# Interface edits in a minibinder against a jacalin-type lectin domain

The target was a jacalin-type lectin domain-containing protein from Pinidae.

Target sequence: MLNERLFYVSLSGMEGSSSQSRDFLITKLFGCAANGGEYFNSFITHSAEGGVVPRPEIKAYAALKNRPACEYHNYKPLGVSFCFENSILKAAHVYNGTHGFSVYKGDLPLGLRLNMKGQDIVRILGEPDDKMGGGRGGPISLAYKDKGMQINFIGSNWEDRDNEVDSITIHEPVET

Starting binder sequence: MRYLTISHDGKPRPVSLKVDIDNVSDDELLEIVKEFLKDRLGLDYDDVDEIDELLEELEEIKEIIESEGDEFTIEIEE

Co-folded model of the target and the binder:
């Protein structure tokens, strides 16, 4: 039923003036061209919340070994960075106010929030497909490849249930 | 008491590795570094079988990475 949103009686629906905030989902950006598309530009404009759309910092990287050339378009005031390969969007990185980025304020898949702690993430997402870092390996990351998500934490202590999110990498799901 | 440090201050975020190399074998160190490069930098060095060779290859890509504006460090410290 398309109308399940109507049963929740959102404040946006009652006011009417901001009902256009629906359906700007970061997961719908994959495959967009680097030169912008209607949906990509609308997503960025929506993320700016009526303010001026910032120019991105663009960092280009040549192909290296097995890794293709890529470009990062860093929208630091919006807390998001987009990775393009062959001018096609392949991944988005949302930040929790780290590395010079503001806190990303948009919606996230699966009800995730950037202020969640490590134990909250595992409770929602379950066991990761891969665990990276920790201890001498630096900050912890948890990969959920079948969900198209990688959770990057600030700390390196596997026993810290309150490890804080640094950023979330969102990509197209990979079947495992 | 010697440590291998590899760090990349760049995309999408800074990453680093620090390993006490007096307490791992060369083969263990090779696998740790390969995994780090693959997981954090997306660089696949599965075809390299010796840690000294891998570290030499990393010095070669350091020039490329730094020409792109990032800092890339490979050091052994006491």

All structures and binding outcomes described here were predicted from modeled complexes, and none was measured.

## K to R at position 11, R to K at 13, D to Y at 47

The first mutant changed three binder loop residues. K11 had rested against target Y61, R67 and Y72, R13 had met target Y95, H99 and N152, and D47 had grazed target K65. The combination was expected to reduce affinity and was dropped.

R11 hydrogen-bonded to target Y72, K13 formed a salt bridge with target D166, and Y47 bonded to target K65. However, the binder backbone lost hydrogen bonds to target Y95, R67 and N66, which may have outweighed these gains.

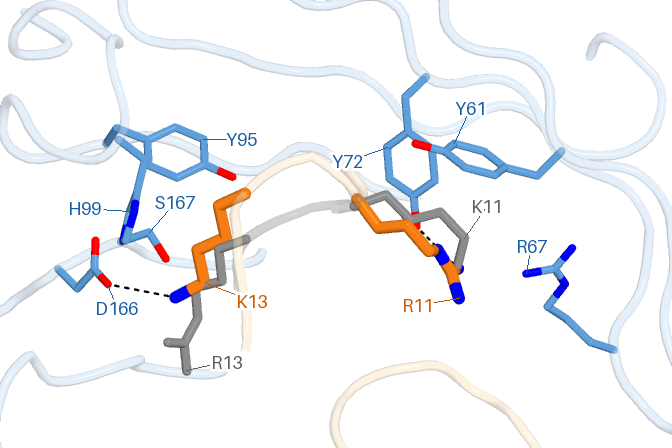
R to K at position 13 and K to R at 11, with old side chains gray, new ones orange and target residues, including Y72 and D166, blue. Here and below, any dashes link polar atoms that lie close in one sampled model; only those that persist from model to model count as bonds in the text.

## P to R at position 14, E to M at 68

Binder P14 had lain against target H99, while E68, in the second helix, touched target Y61 and bonded to the A62 backbone. By the model, this mutant was less likely to bind, and the starting design was retained.

R14 hardly reached target H99, and M68 touched target Y61 and A62 without the hydrogen bond. Binder P12 also shifted from target H93 to F101. Neither edit could be blamed separately.

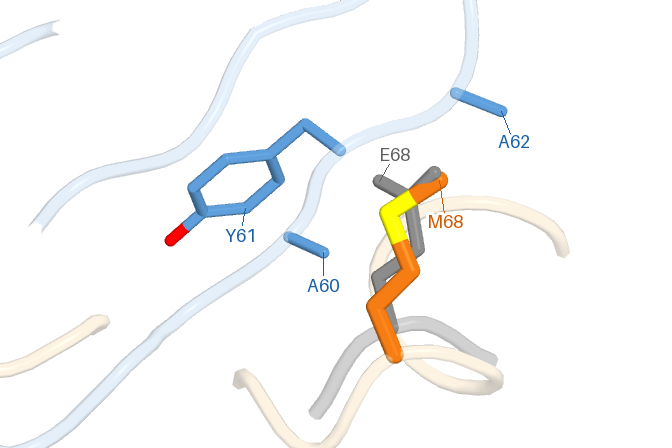
E to M at position 68, with target A60, Y61 and A62.

## I to S at position 64

In the binder's second helix, I64 had made nonpolar contact with target L64. Serine was expected to hurt and was not kept.

The small polar side chain only skimmed target L64, and binder G42 lost its backbone bond to target N66. Poorer hydrophobic cover of the leucine was the likely cause.

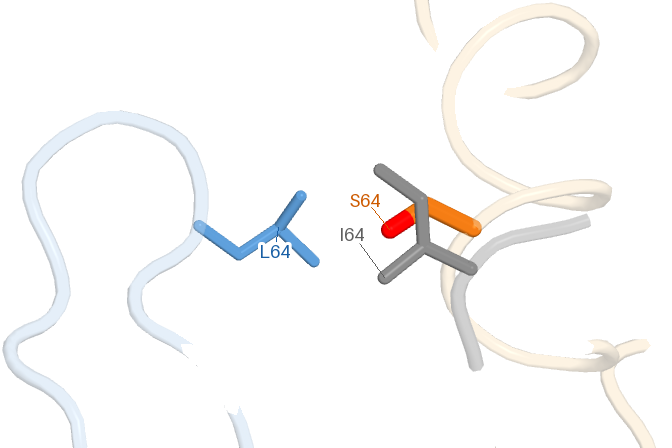
I to S at position 64, beside target L64.

## L to Q at position 41, G to A at 42, I to N at 65

Where the binder's first helix gave way to a loop, the backbones of L41 and G42 had bonded to target R67 and N66, respectively. Binder I65 had touched target L64. Together the edits were expected to reduce affinity sharply, and all were discarded.

The model could not place this binder reliably, so no new contacts could be read. Losing glycine's flexibility or the hydrophobic side chains might have been responsible.

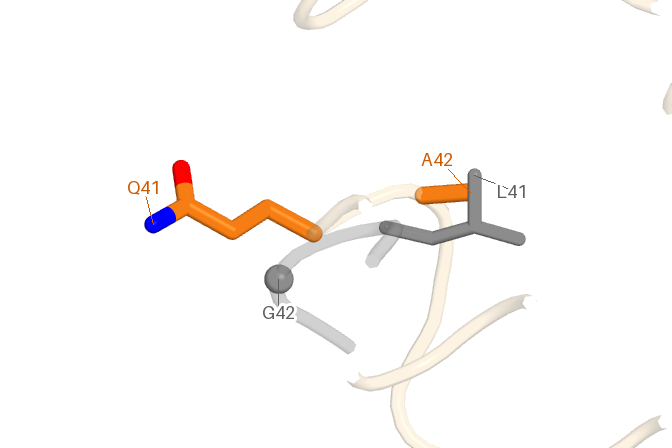
L to Q at position 41 and G to A at 42, with no target residues drawn.

## R to M at position 40, L to I at 41

In the binder's first helix, R40 had hydrogen-bonded to target S141 and the P139 backbone, and L41 had bonded through its backbone to target R67. This pair of edits was expected to enhance affinity, and the mutant became the best design so far.

M40 settled against target M132, I41 preserved the backbone bond, and binder K11 no longer sat near the like charge of target R67. Binder R13 now reached target S141 and P139, suggesting that removing one arginine made room for another, although neither edit was tested alone.

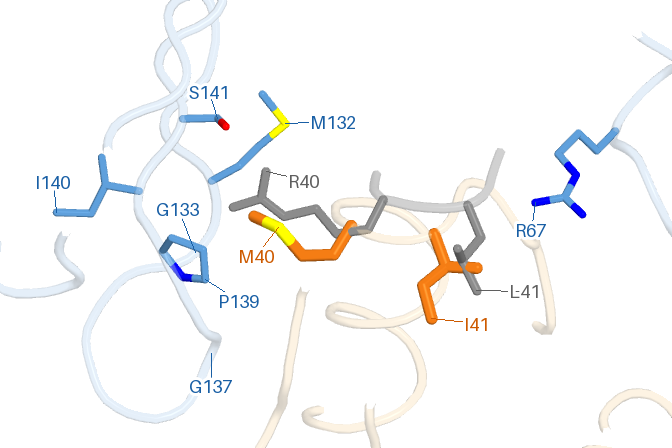
R to M at position 40 and L to I at 41, with target residues including R67, M132, P139 and S141.

## R to N at position 13

In the best design so far, binder R13 touched target H99, P139 and N152, and hydrogen-bonded to S141 and the backbones of I140 and F153. Asparagine made binding far less likely, by the model, and was rejected.

N13 bonded instead to target Y95 and S167, and binder K11 again approached target R67. Asparagine was probably too short to reach the arginine's hydrogen-bond partners.

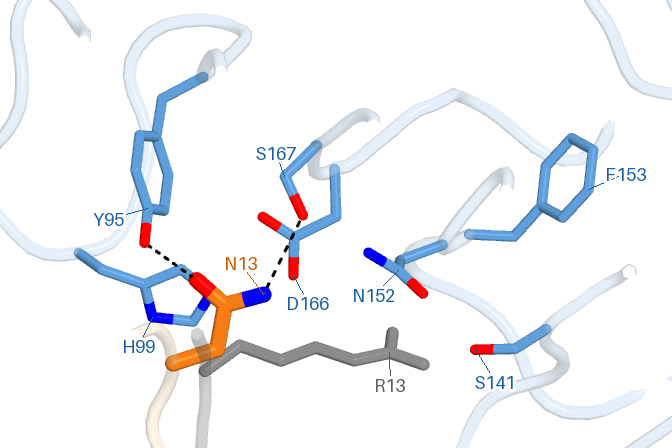
R to N at position 13, with target residues including Y95, S141 and S167.

## R to L at position 13

Leucine replaced the same binder arginine, with its bonds to target I140, S141 and F153. The edit was expected to hurt greatly, so R13 stayed.

L13 touched target H99 and N152 but made no hydrogen bonds. Taken with the asparagine result, this suggested that the site called for both reach and a polar tip.

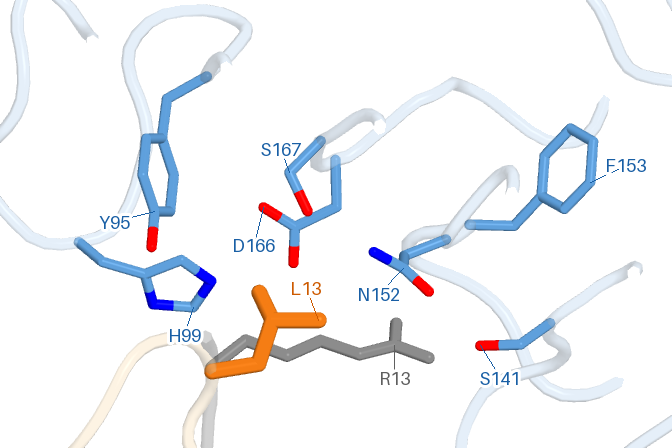
R to L at position 13, with target residues including H99, S141 and N152.

## I to E at position 41

Binder I41 had engaged target R67 through its backbone. Glutamate was expected to reduce affinity and was not carried forward.

E41 kept that bond and added a salt bridge to target R67. Elsewhere, binder K11, P12 and R13 lost contact with target Y72, H93 and S141, respectively. The new charge pair apparently did not repay the rearrangement of that loop.

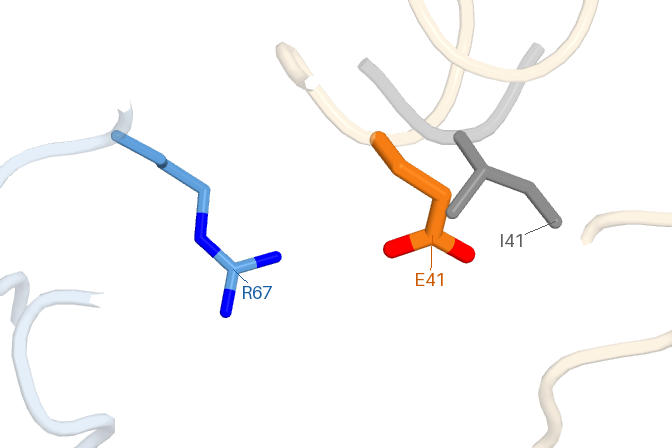
I to E at position 41, beside target R67.

## K to F at position 11

Binder K11 had touched target Y72 while lying near the positive charge of target K59. With phenylalanine the binder was more likely to bind, by the model, and this became the best design so far.

F11 nestled among target K59, Y72, N74, K76 and F101, and its backbone bonded to Y61. The ring probably filled this surface better while removing the charge repulsion.

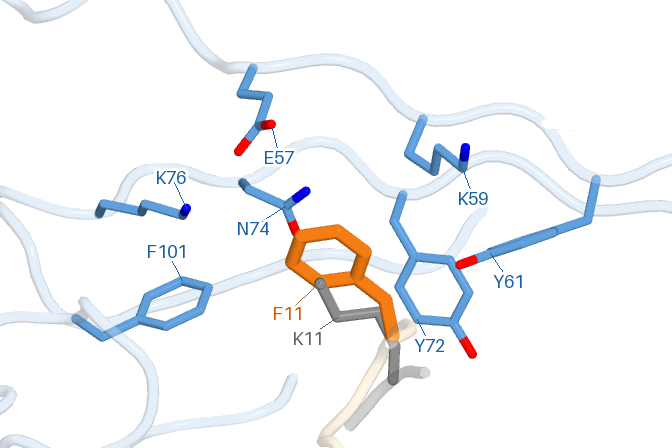
K to F at position 11, with target residues including K59, Y72, N74 and F101.

## F to I at position 11, L to Y at 17, D to K at 39

Binder F11 had occupied the patch around target Y72, L17 in the second strand had touched target G137, and D39 in the first helix had touched target M132. The set was expected to hurt and was abandoned.

Y17 bonded to the target backbone at R136 and G137, and K39 formed a salt bridge with target D130. Yet I11 retained only target Y72 and F101, and binder M40 left target M132. Those losses may have dominated.

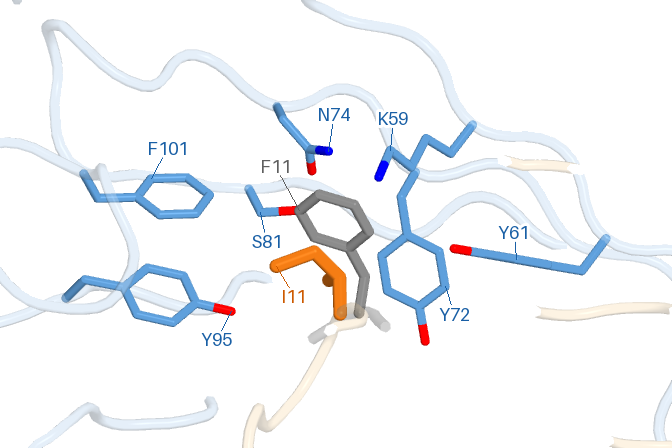
F to I at position 11, with target residues including Y72 and F101.

## F to E at position 11, R to Y at 13, D to E at 70

Binder F11 had covered the target Y72 patch, R13 at this stage bonded to target S141 and N152, and loop residue D70 paired with target K59 and bonded to Y61. A large reduction in affinity was expected, and none of the edits was kept.

E11 formed a salt bridge with target K59 but approached the negative target E57, while E70 lacked the aspartate's bridge. Y13 lost the bond to target S141. The earlier single edits made position 13 a plausible contributor.

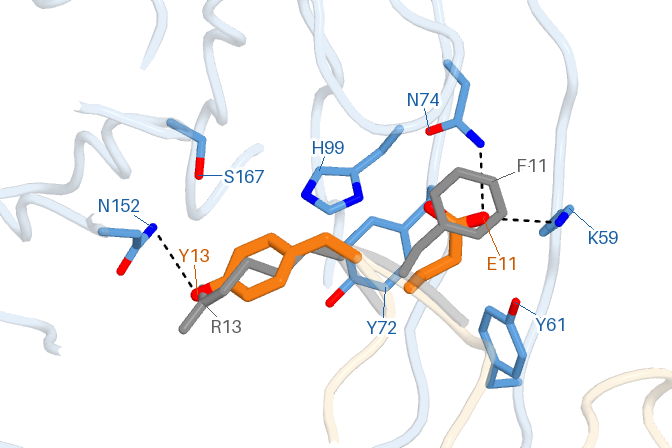
F to E at position 11 and R to Y at 13, with target residues including K59, N74, H99 and N152.

## P to A at position 12, D to E at 70

Binder P12 had leaned on target Y72 and H93, with a backbone bond to Y95, and binder D70 had held target K59 and Y61. The model made this mutant much less likely to bind, and it was set aside.

A12 lost target Y72, and neighboring F11 moved from target K59, N74 and K76 toward Y61 and R67. E70 kept the aspartate's contacts. Proline's rigidity may have positioned the loop, but a cost from E70, present in the previous mutant too, could not be excluded.

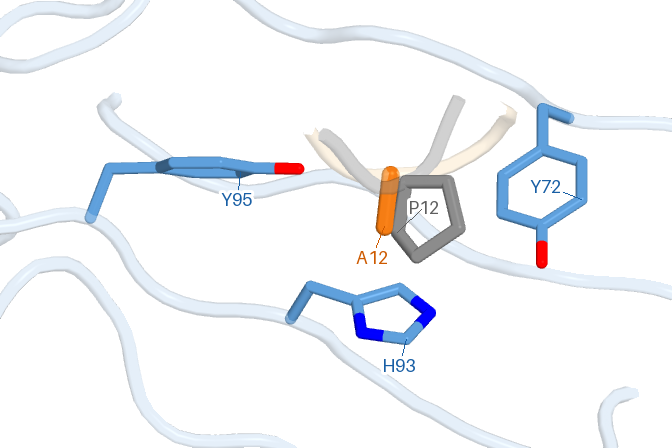
P to A at position 12, with target Y72, H93 and Y95.

## E to S at position 68

Binder E68 had touched target Y61, bonding through its side chain to the A62 backbone and through its own backbone to K59. Serine was expected to leave affinity about unchanged, and E68 was retained.

S68 kept the contacts with target K59 and Y61, though binder F11 lost target K76. The bond to target A62 therefore seemed dispensable.

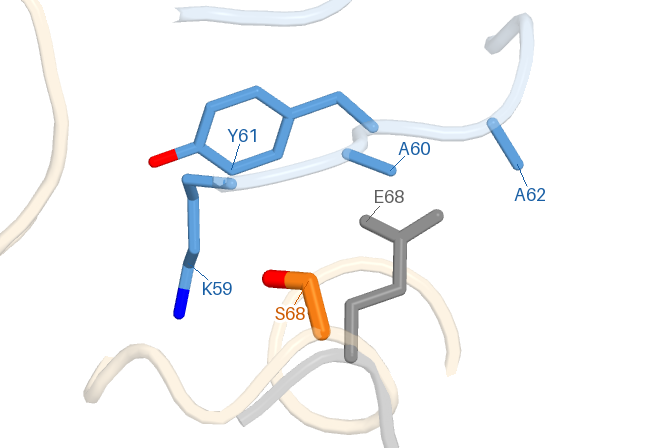
E to S at position 68, with target K59, A60, Y61 and A62.

## F to Q at position 11, E to N at 68

Binder F11 had spanned target K59, Y72, N74, K76 and F101, and binder E68 had met target K59, Y61 and A62. These edits were expected neither to help nor to hurt appreciably, so the best design so far stood.

Q11 still touched target K59 and Y72, kept the backbone bond to Y61 and hydrogen-bonded to N74. N68 touched only target Y61. A neutral polar residue could apparently substitute for the ring, at least in this pairing.

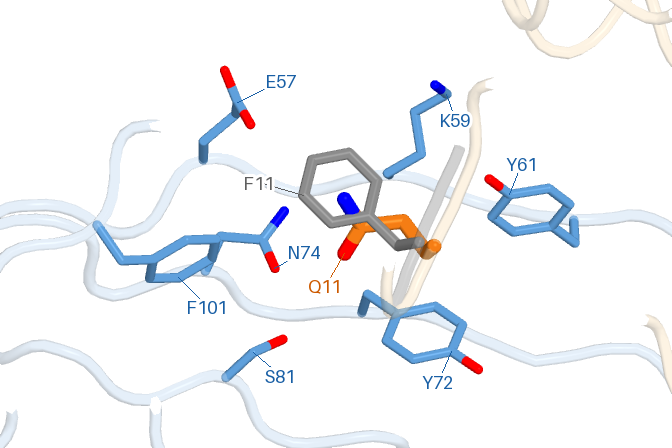
F to Q at position 11, with target residues including K59, Y61, Y72 and N74.

## P to K at position 14, L to I at 17, Y to F at 45

Binder P14, L17 and Y45 had contacted target H99, G137 and K65, respectively. The three edits together were expected to help and were carried forward.

I17 and F45 kept the same partners, while K14 only brushed target H99. Binder G10 and F11 gained contact with that histidine, and binder L43 with target K65. Against this, binder G42 and D44 lost backbone bonds to target N66, and binder I65 left target L64. These mixed changes did not clearly explain the gain.

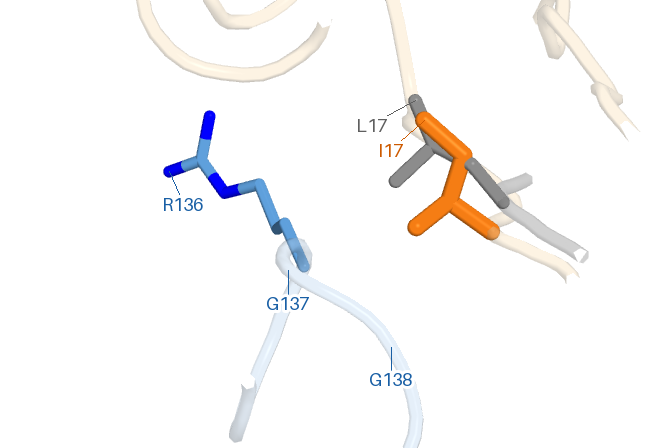
L to I at position 17, with target R136, G137 and G138.

## The resulting design and what the predictions favored

The overall best design carried F11, K14, I17, M40, I41 and F45, and by the model it was far more likely to bind than the start.

Final binder sequence: MRYLTISHDGFPRKVSIKVDIDNVSDDELLEIVKEFLKDMIGLDFDDVDEIDELLEELEEIKEIIESEGDEFTIEIEE

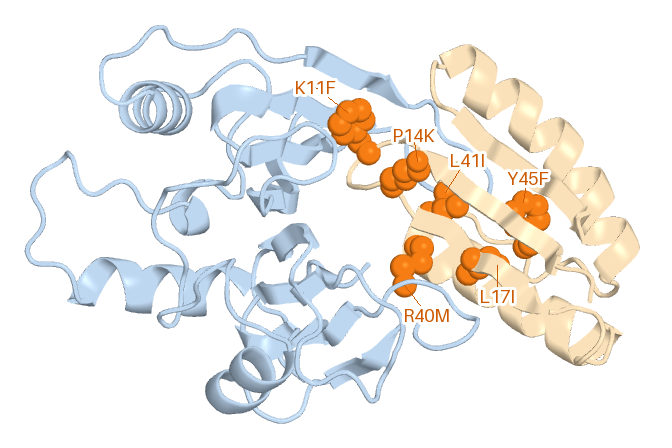
The final complex, with the target pale blue, the binder pale orange and side chains that differ from the start as orange spheres.

The predictions favored an interface built on binder positions 11 to 13. Position 11 suited phenylalanine, or possibly glutamine, reaching target K59, Y72 and N74. Position 12 probably needed proline, and position 13 strongly preferred arginine bonded near target S141. Hydrophobic binder I64 was favored against target L64, as was the pairing of binder I41 with M40 beside target M132. Binder K14, I17 and F45 were supported only as a group. D70, paired with target K59, was safest left alone, whereas position 68 tolerated a small polar residue.

The predictions argued against shortening R13, making position 64 small and polar, placing glutamate at 41, or combining polar residues at 41 and 65 with loss of G42. Added salt bridges brought no predicted net benefit when contacts of the 11 to 13 loop were lost alongside them.